Computed variants of an antibody Fv against a Se/S carrier protein-like domain

The target is a putative Se/S carrier protein-like domain-containing protein from a Clostridiales bacterium; the sequence shown may be one domain of it.

Target: MYKDISLFMPRRKVMEYVVAAFRSRASVVAFYEYLRNRRVNAEIVNTPKEAGVGCGLSVKFSPRIFVYVKNAVFSSGIKNFAGFFLVKTVAGRRFVKSI

Starting antibody Fv, heavy chain (HC) and light chain (LC), each numbered sequentially from its first residue: VH: QVQLVQSGAEVKKPGSSVKVSCKASGGIIRNYVISWVRQAPGQGLEWMGWILPILDLTNYAQKFQGRVIITADESSNTAYMELNSLKSEDTAVYYCAKLNVRVSPRPGEGPVSYLDIWGQGTMVTVSS VL: DIVLTQTPLSLPVSLGDQASISCRSSQSLDDGKGGIYLHWYLQKPGQSPKLLIYKTSNRASGVPDRFSGSGSGTDFTLKISRVEAEDLGVYFCSQVNLNPPTTFGAGTKLELK

Predicted structure:
């Protein structure tokens, strides 16, 4: 995986992240590979229970690159997109917000 | 077509503050990265910072950290840039601009971003 | 910070001339890491800047084919094959990034002799 300078900014200790949820595992894997092939840093994670949608897996990424990932969802043509969710941890409690 | 329309020219005294507005039409501002760039008379362009309202994220140039506040009001579809403790050196045209982003259609190439839509500019004059 | 150095700062021309403007970056913009590309803007008198060339060589929508961009690494060039009156103004090179800082060259004023 190529490293993107914008992805190595000091936000590596971010207490928050965004997930892209899809209604099928095939779509999650396809979207992850689409991002990897374009040097956009992301990982596959379990969908937060609070989101209430999707197939149980999602693509996690830094909030700072949200606009790139949002563009990628639509430009990739990958089906079954179920939404973006912001995940924050505040004082040990996890909050999930649809965006 | 997305358009950005800014508030009118202002004359300010040193030590005061200015708040410039940037209203979007043809799009929803909460979904955009809105950057602020200024241009002193006869000078080049200087980036001040940006906001991504949907995530409540801001990023300020080090030079302006502590003096600039960039906000957005989603209900009015308007971004704002406030510059405090004004000095004569702050006399400039202030622009808002929307970031356009693209993920490359070619595998192996990284994403690209650039400022594609600019407001008309707001002249701020700081004089005694 | 990435410093962009433009030359010349002033470029007097006659209509129909070929024009060439240089932009040099303090760091390589094509180190294989992606996301850092050189762009060109034109600011006509009394107007806001407008995107001319993105990602080194791609013309923005509506930009005539007499404009071309090229370069790699630290050295970039904007060329105008035949200058027209509507091309007069100040040309800026820029690199734009979500993480700091976005920077601009000082500008090259294209003006009539």
């Amino acid at each position: 995986m190529y490293k993107d300078i914008s992805l190595f900014m000091p936000r590596r200790k971010v207490m928050e992240y965004v997930v892209a949820a899809f209604r099928s595992r095939a779509s999650v894997v396809a979207f992850y590979e689409y991002l990897r092939n374009r040097r956009v840093n992301a990982e596959i994670v379990n969908t937060p229970k609070e989101a209430g949608v999707g197939c149980g897996l999602s693509v996690k990424f830094s909030p700072r690159i949200f606009v790139y990932v949002k563009n990628a969802v639509f430009s990739s043509g990958i089906k079954n997109f179920a939404g973006f969710f912001l995940v924050k941890t505040v004082a040990g409690r996890r909050f999930v917000k649809s965006i | 077509q997305v358009q950005l329309v800014q508030s009118g020219a202002e004359v300010k005294k040193p030590g005061s503050s200015v708040k410039v507005s940037c209203k979007a039409s043809g799009g929803i501002i909460r979904n955009y990265v809105i950057s602020w760039v200024r241009q002193a008379p006869g000078q080049g362009l200087e980036w001040m910072g940006w906001i991504l309202p949907i995530l409540d994220l801001t990023n300020y140039a080090q030079k302006f950290q502590g003096r600039v506040i960039i906000t957005a009001d989603e209900s009015s579809n308007t971004a704002y840039m406030e510059l405090n403790s004004l000095k004569s050196e702050d006399t400039a045209v202030y622009y808002c601009a929307k970031l356009n982003v693209r993920v490359s259609p070619r595998p192996g190439e990284g994403p690209v971003s650039y400022l594609d839509i600019w407001g008309q500019g707001t002249m701020v004059t700081v004089s005694s | 910070d990435i410093v962009l150095t433009q030359t010349p700062l002033s470029l007097p021309v006659s209509l129909g001339d070929q024009a060439s403007i240089s932009c040099r970056s303090s760091q390589s913009l094509d180190d294989g890491k992606g996301g850092i590309y050189l762009h060109w803007y034109l600011q006509k008198p009394g107007q806001s800047p407008k995107l001319l060339i993105y990602k080194t060589s791609n013309r923005a929508s509506g930009v005539p084919d007499r404009f071309s961009g090229s370069g790699s690494g630290t050295d970039f060039t904007l060329k105008i094959s035949r200058v027209e009156a509507e091309d007069l103004g100040v040309y800026f090179c820029s690199q734009v990034n979500l993480n700091p800082p976005t920077t601009f060259g000082a500008g090259t004023k294209l003006e009539l002799k």

Every structure and every binding effect described here was computed, and however plausible, none has been measured.

The first variant carried HC L55H, with the starting design as the baseline. It was a much poorer predicted binder, so the baseline stayed as it was. L55 sits in CDR-H2, where its side chain packed against target P63, F66, L86 and I99. The histidine could not be placed with confidence, so its new contacts cannot be read. A likely reason is polarity: histidine is less at home than leucine among such greasy neighbours.

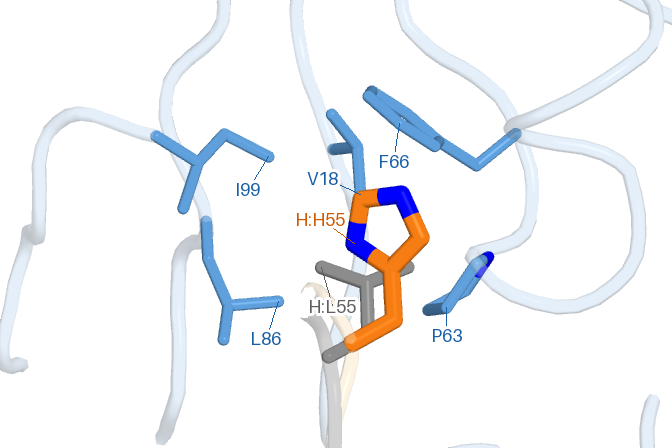
HC L55H, with the old side chain in gray, the new one in orange and target residues V18, P63, F66, L86 and I99 in blue, the variant laid onto the earlier design's pose. These views use one predicted model apiece and draw its polar contacts as dashes; the text counts only contacts that most of the models share.

HC I54F, one position earlier in CDR-H2, was expected to hurt badly, and the baseline was kept. I54 had packed on target F66 and I99. Phenylalanine is just as greasy, so lost hydrophobicity is an unlikely culprit; its larger, flat ring may simply not have fitted the space isoleucine filled. The model was too unsure of the complex to show where the ring would go.

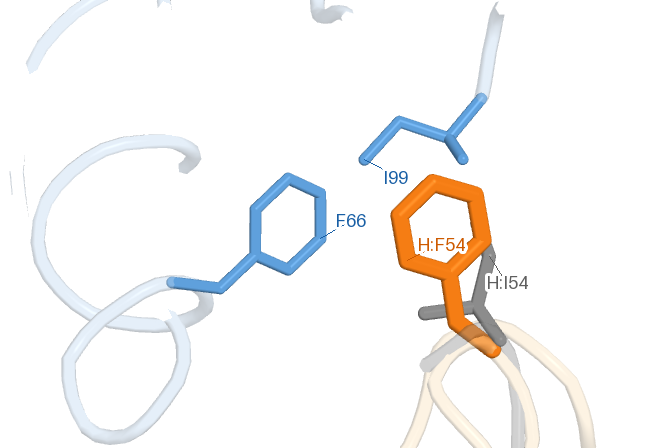
HC I54F beside target residues F66 and I99, the variant laid onto the earlier design's pose.

The next variant moved to the light chain with LC N97F, in CDR-L3. It was expected neither to help nor to hurt to any real degree, and the baseline was retained. N97 had made no steady contact with the target, whereas F97 packed on target I5. Elsewhere, HC V103 lost its packing on target R38. The new greasy contact may have been offset by that loss, which would fit a score that hardly moved.

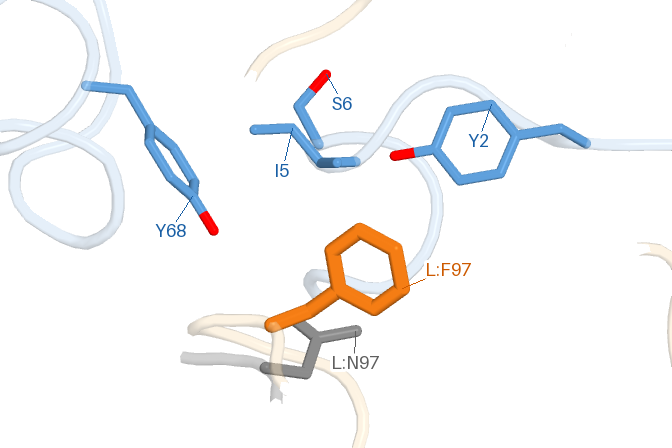
LC N97F with target residues Y2, I5, S6 and Y68.

HC V103A, in CDR-H3, was far inferior by the score and was not carried forward. V103 had packed on target R38 and A72, while its backbone hydrogen-bonded to target N71. Alanine keeps a backbone that could in principle make the same bond, but its side chain is smaller, and the lost packing probably mattered. With no reliable pose for the variant, that remains an inference.

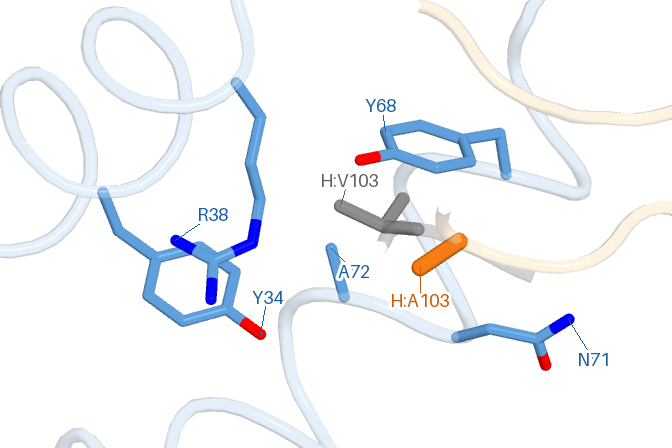
HC V103A with target residues Y34, R38, Y68, N71 and A72.

Two CDR-H3 mutations were then made together, HC G108W + P111V. The pair was expected to reduce affinity sharply, leaving the baseline unchanged. The backbone of G108 had hydrogen-bonded to the backbone of target N37 and also to target R39, and P111 had packed on target V40 and Y68. Neither new residue could be placed with confidence. Tryptophan's bulk may have disturbed the close backbone contact at 108, but the test cannot divide the blame between the two mutations.

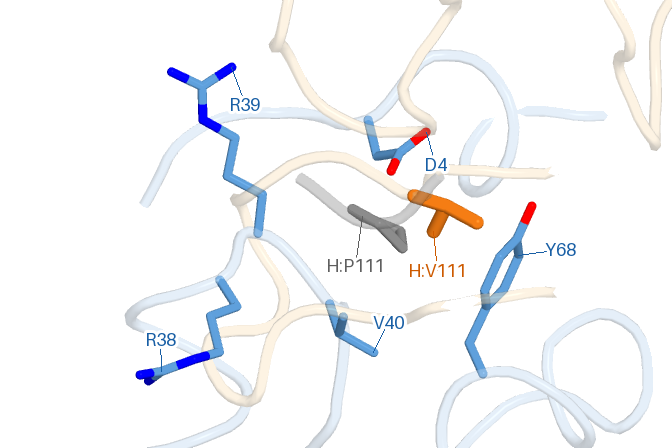
HC P111V, one half of the double variant, with target residues D4, R38, R39, V40 and Y68, laid onto the earlier design's pose.

HC L52V, back in CDR-H2, was expected to be a weaker binder, and the baseline held. L52 had packed on target F66 and V67; the shorter valine kept only a marginal touch on V67. Contacts in CDR-H3 went too: V101 no longer packed on target N71, the V103 backbone lost its hydrogen bond to N71, and P111 no longer packed on target V40. Valine is also greasy, so the likely problem is its smaller size.

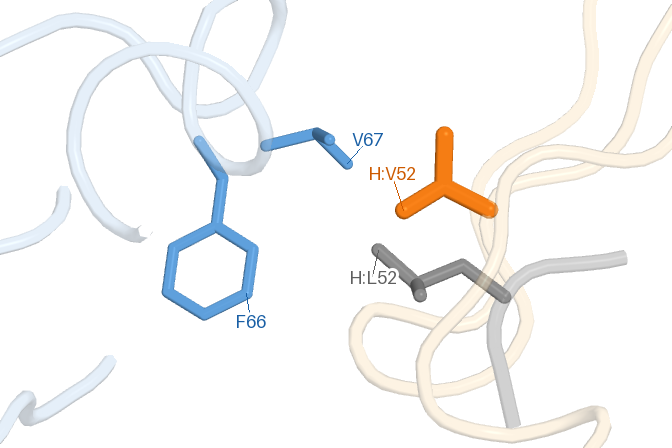
HC L52V with target residues F66 and V67.

LC G34T, in CDR-L1, was a far poorer predicted binder and was set aside. G34 had only grazed target R39, so there was little direct contact to lose. Glycine has no side chain and allows backbone shapes that other residues resist, so threonine may have strained the loop or crowded the target. No trustworthy pose was available to tell these apart.

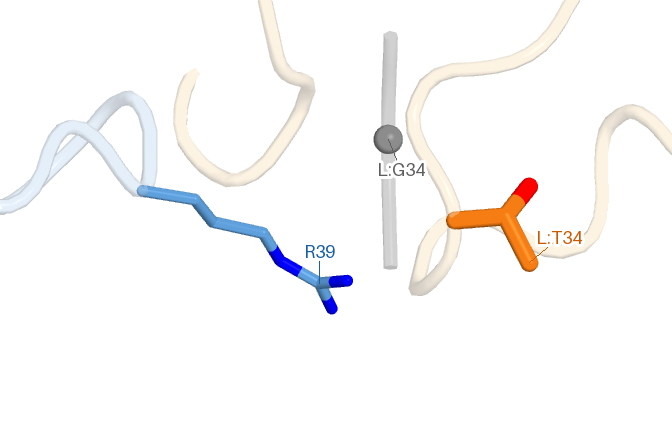
LC G34T with target residue R39.

The following variant paired two light-chain mutations, LC G35L + L98Y. It was superior by the score and became the new baseline. In CDR-L1, G35 had made no steady contact, while L35 packed on target R39. In CDR-L3, L98 had packed on target Y68, while Y98 packed on target I65. HC V103 also gained packing on target S75. Against these gains, HC N31 lost a hydrogen bond to target K70, HC V33 its packing on target V67, and HC V101 its packing on target N71. The added side-chain surface probably helped, but the share owed to each mutation is unknown.

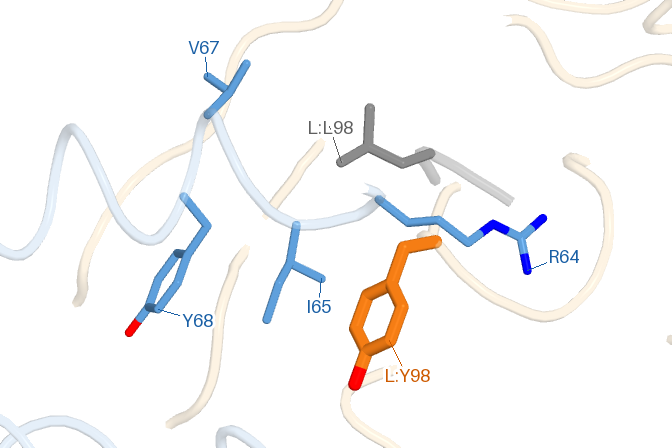
LC L98Y, from the paired variant, with target residues R64, I65, V67 and Y68.

On this new baseline, HC P107W in CDR-H3 was expected to hurt severely, and it was dropped. P107 had made only slight contact with target N37 and R38. What was lost may therefore have been less a contact than proline's stiffening of the loop, which tryptophan does not supply. The new side chain had no dependable placement.

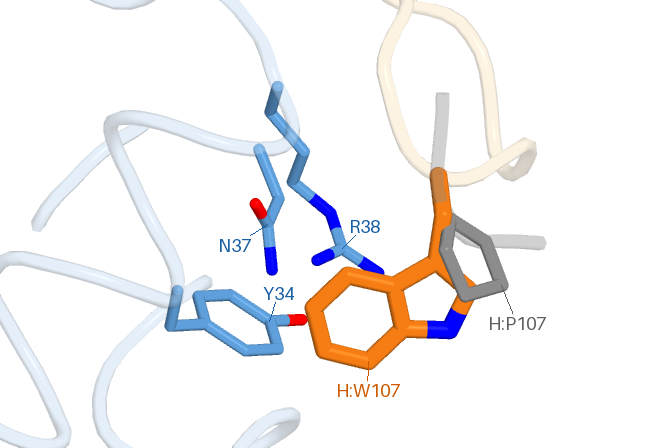
HC P107W with target residues Y34, N37 and R38.

HC L52F returned to the CDR-H2 position already tried as valine. It was expected to be a much weaker binder, and the baseline stood. L52 was again packing on target F66 and V67, and the phenylalanine gave no confident pose. With a smaller greasy residue and a bulkier one both scoring below leucine, size and shape look more important here than greasiness alone.

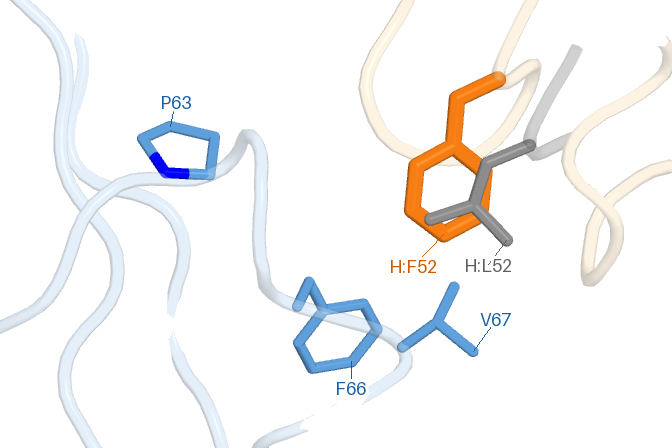
HC L52F with target residues P63, F66 and V67.

HC L57G, also in CDR-H2, was far inferior by the score, and leucine was kept. L57 had packed on target P63 and on the carbon-rich part of target R64. Glycine has no side chain to replace that packing, and the model showed no steady contact at this position. The lost side chain is the simplest explanation.

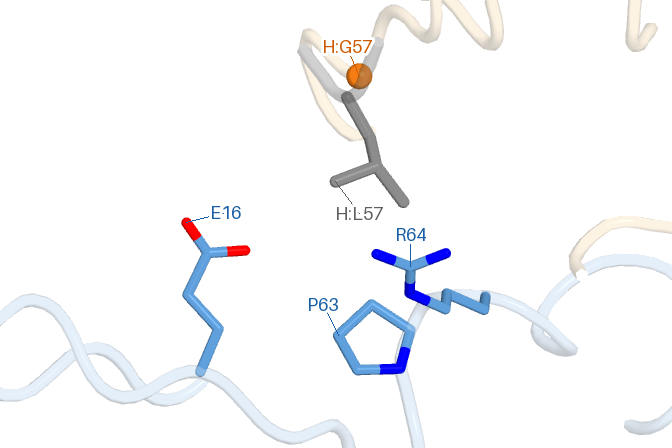
HC L57G with target residues E16, P63 and R64.

HC S113F, in CDR-H3, was expected to enhance affinity and was carried forward as the new baseline. In the preceding baseline S113 had no steady contact with the target, and F113 made only a light one with target I65. A large aromatic ring can cover more greasy surface than serine, which may have helped, though so slight a contact does not fully account for the gain.

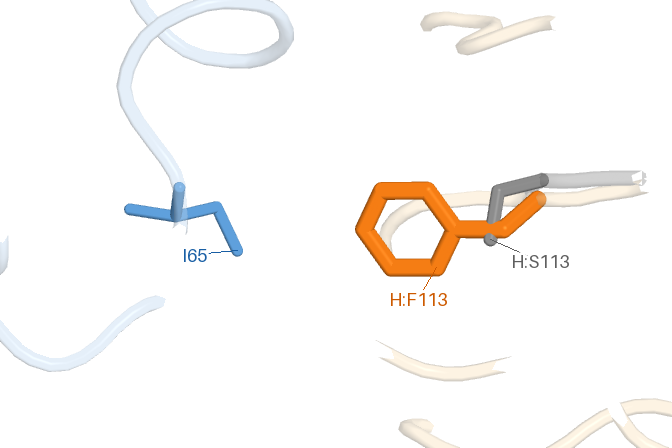
HC S113F with target residue I65.

Next came another CDR-H3 pair, HC R102W + F113R. Together they made a far poorer predicted binder, and neither was kept. R102 had brushed against target Y68, and F113 against target I65. Neither replacement could be positioned reliably. Exchanging an aromatic ring for a positive charge beside a greasy isoleucine is one plausible cost, but the pairing leaves each mutation's part unresolved.

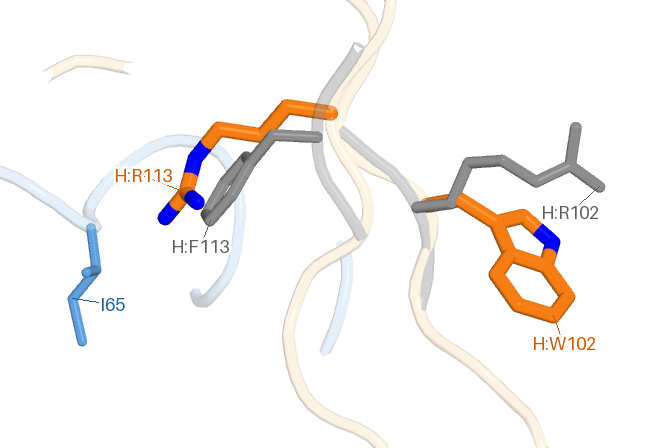
HC R102W + F113R with target residue I65.

HC R102G tested position 102 alone. It was expected to reduce affinity, though less drastically than the pair before it, and the baseline remained. Both arginine and glycine made only a faint contact with target Y68, so the contacts do not explain the drop. Glycine's extra flexibility may have loosened the loop.

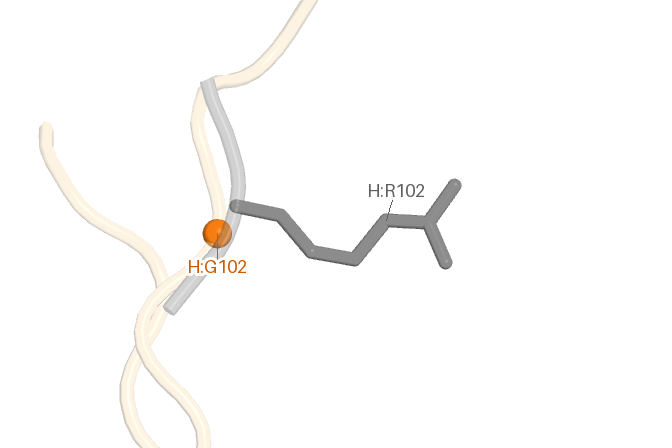
HC R102G, with no target residue close enough to be drawn.

HC P111A was expected to hurt badly, and proline was retained. P111 had packed on target V40 and Y68, whereas A111 made no steady contact. The whole pose shifted: HC L52 lost target F66 and V67, and I54 lost target I99, while L57 picked up target E16, L86 and K88. Alanine's smaller side chain may have been too little to hold CDR-H3 in place.

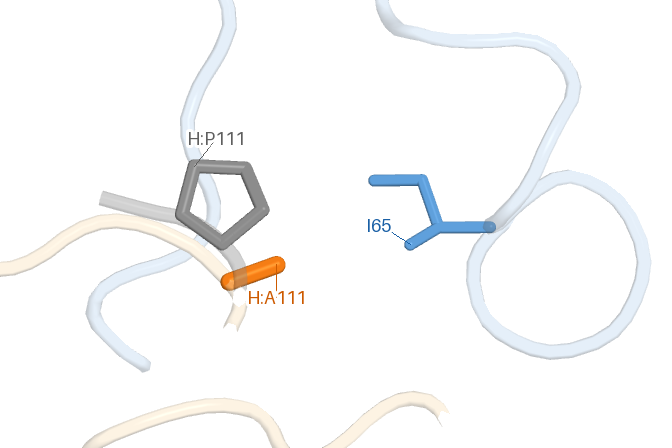
HC P111A near target residue I65, with the old binder laid onto the new pose.

HC P107L revisited the position earlier tried as tryptophan. It was inferior by the score, and proline stayed in the baseline. L107 packed on target R38, more than P107 had managed, yet the pose shifted. L52 lost target F66 and V67, and I54 lost target I99. New contacts included a salt bridge from HC D56 to target K97, packing of HC L57 on target L86, and a backbone hydrogen bond from LC N97 to target R64. Losing proline's rigidity could account for the result with both leucine and tryptophan.

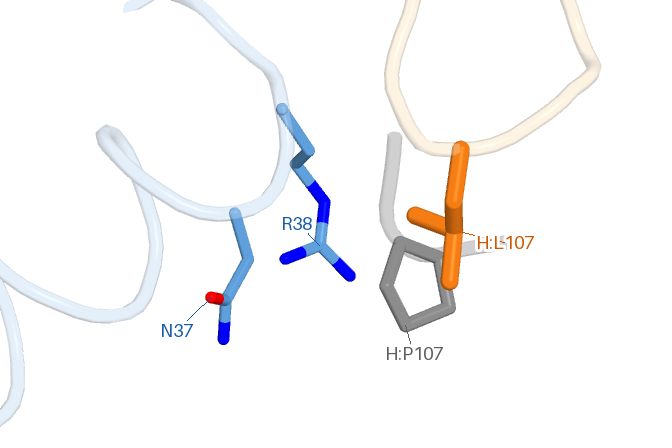
HC P107L with target residues N37 and R38.

HC F113P was a far poorer predicted binder, so phenylalanine was kept. The light touch of F113 on target I65 disappeared, and P113 made no steady contact. L52 lost target V67, L57 lost target R64, and LC L35 lost target R39, while L55 gained target L86. Proline lacks the broad aromatic ring, which may be part of the reason.

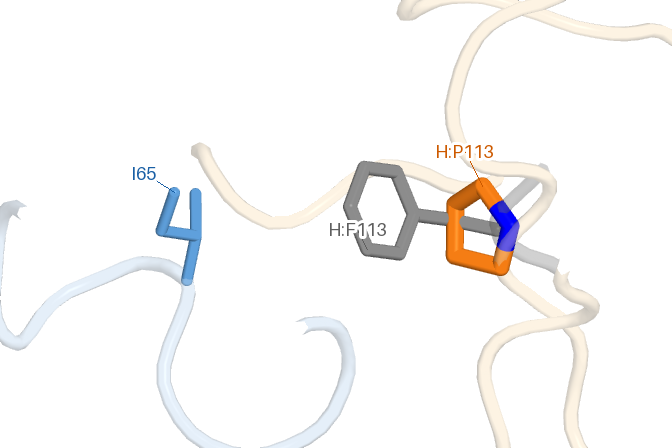
HC F113P with target residue I65.

LC P101R, in CDR-L3, was expected to be a stronger binder and replaced the baseline. Neither P101 nor R101 made a steady contact of its own. Nearby, LC D30 formed a salt bridge with target R39, and LC N99 gained a hydrogen bond to target R64 and packing on it, while Y98 lost its packing on R64 and I65. The mutation may have acted indirectly by letting the light-chain loops settle differently, but the contacts do not show how.

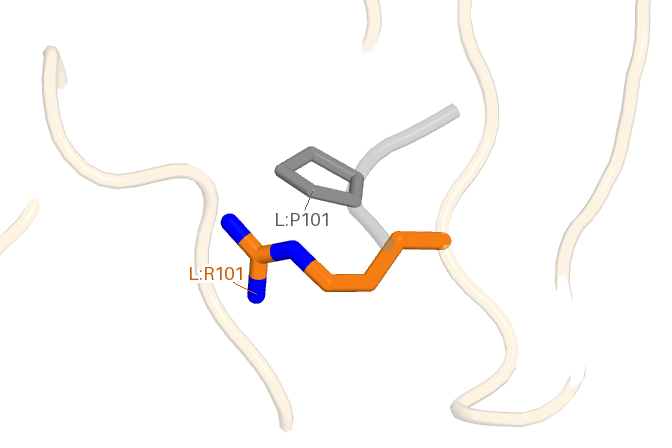
LC P101R, with no target residue close enough to be drawn.

The best design overall was this last one, carrying LC G35L, L98Y and P101R with HC S113F. It was a far better predicted binder than the starting design, and its modelled interface was confident.

Final design: VH: QVQLVQSGAEVKKPGSSVKVSCKASGGIIRNYVISWVRQAPGQGLEWMGWILPILDLTNYAQKFQGRVIITADESSNTAYMELNSLKSEDTAVYYCAKLNVRVSPRPGEGPVFYLDIWGQGTMVTVSS VL: DIVLTQTPLSLPVSLGDQASISCRSSQSLDDGKGLIYLHWYLQKPGQSPKLLIYKTSNRASGVPDRFSGSGSGTDFTLKISRVEAEDLGVYFCSQVNYNPRTTFGAGTKLELK

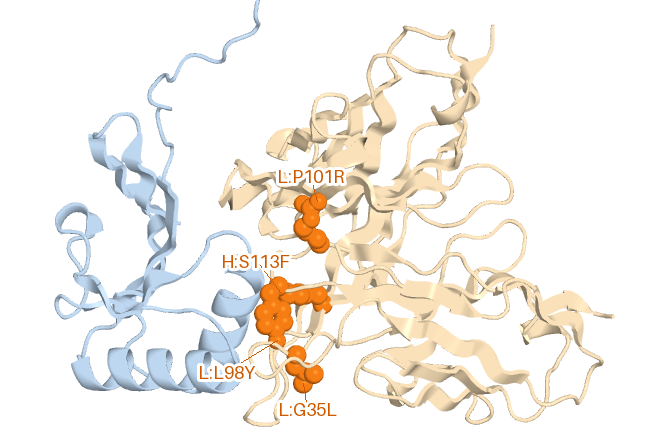
The whole final complex, with the target in pale blue, the binder in pale orange and the side chains changed from the start as orange spheres.

What the predictions favor is a greasy, closely fitted heavy-chain core. In CDR-H2, L52, I54, L55 and L57 cover target P63, F66, V67 and I99, with L57 also lying on R64. Leucine outscored both valine and phenylalanine at 52; phenylalanine at 54, histidine at 55 and glycine at 57 all scored far lower. This surface seems to want branched, greasy side chains of the right size, not polar, missing or oversized ones.

In CDR-H3, V103 sits among target Y34, Y68, N71, A72 and S75, and trimming it to alanine was costly. P111 packs on V40 and Y68 and should not be cut to alanine; valine there was tried only alongside G108W. G108 is best left alone, cautiously, because its backbone bonds to N37 and R39. P107 is worth keeping though it touches little, and so is R102, for reasons the contacts leave open. At 113, phenylalanine did better than serine or proline; arginine failed only in company with R102W.

The light chain faces target R39 and R64, where an acid such as D30 and a polar residue such as N99 suit the positive charge. G34 should stay small. L35 and Y98 are favored as a pair, R101 is favored without a clear mechanism, and position 97 appears tolerant, at least of phenylalanine.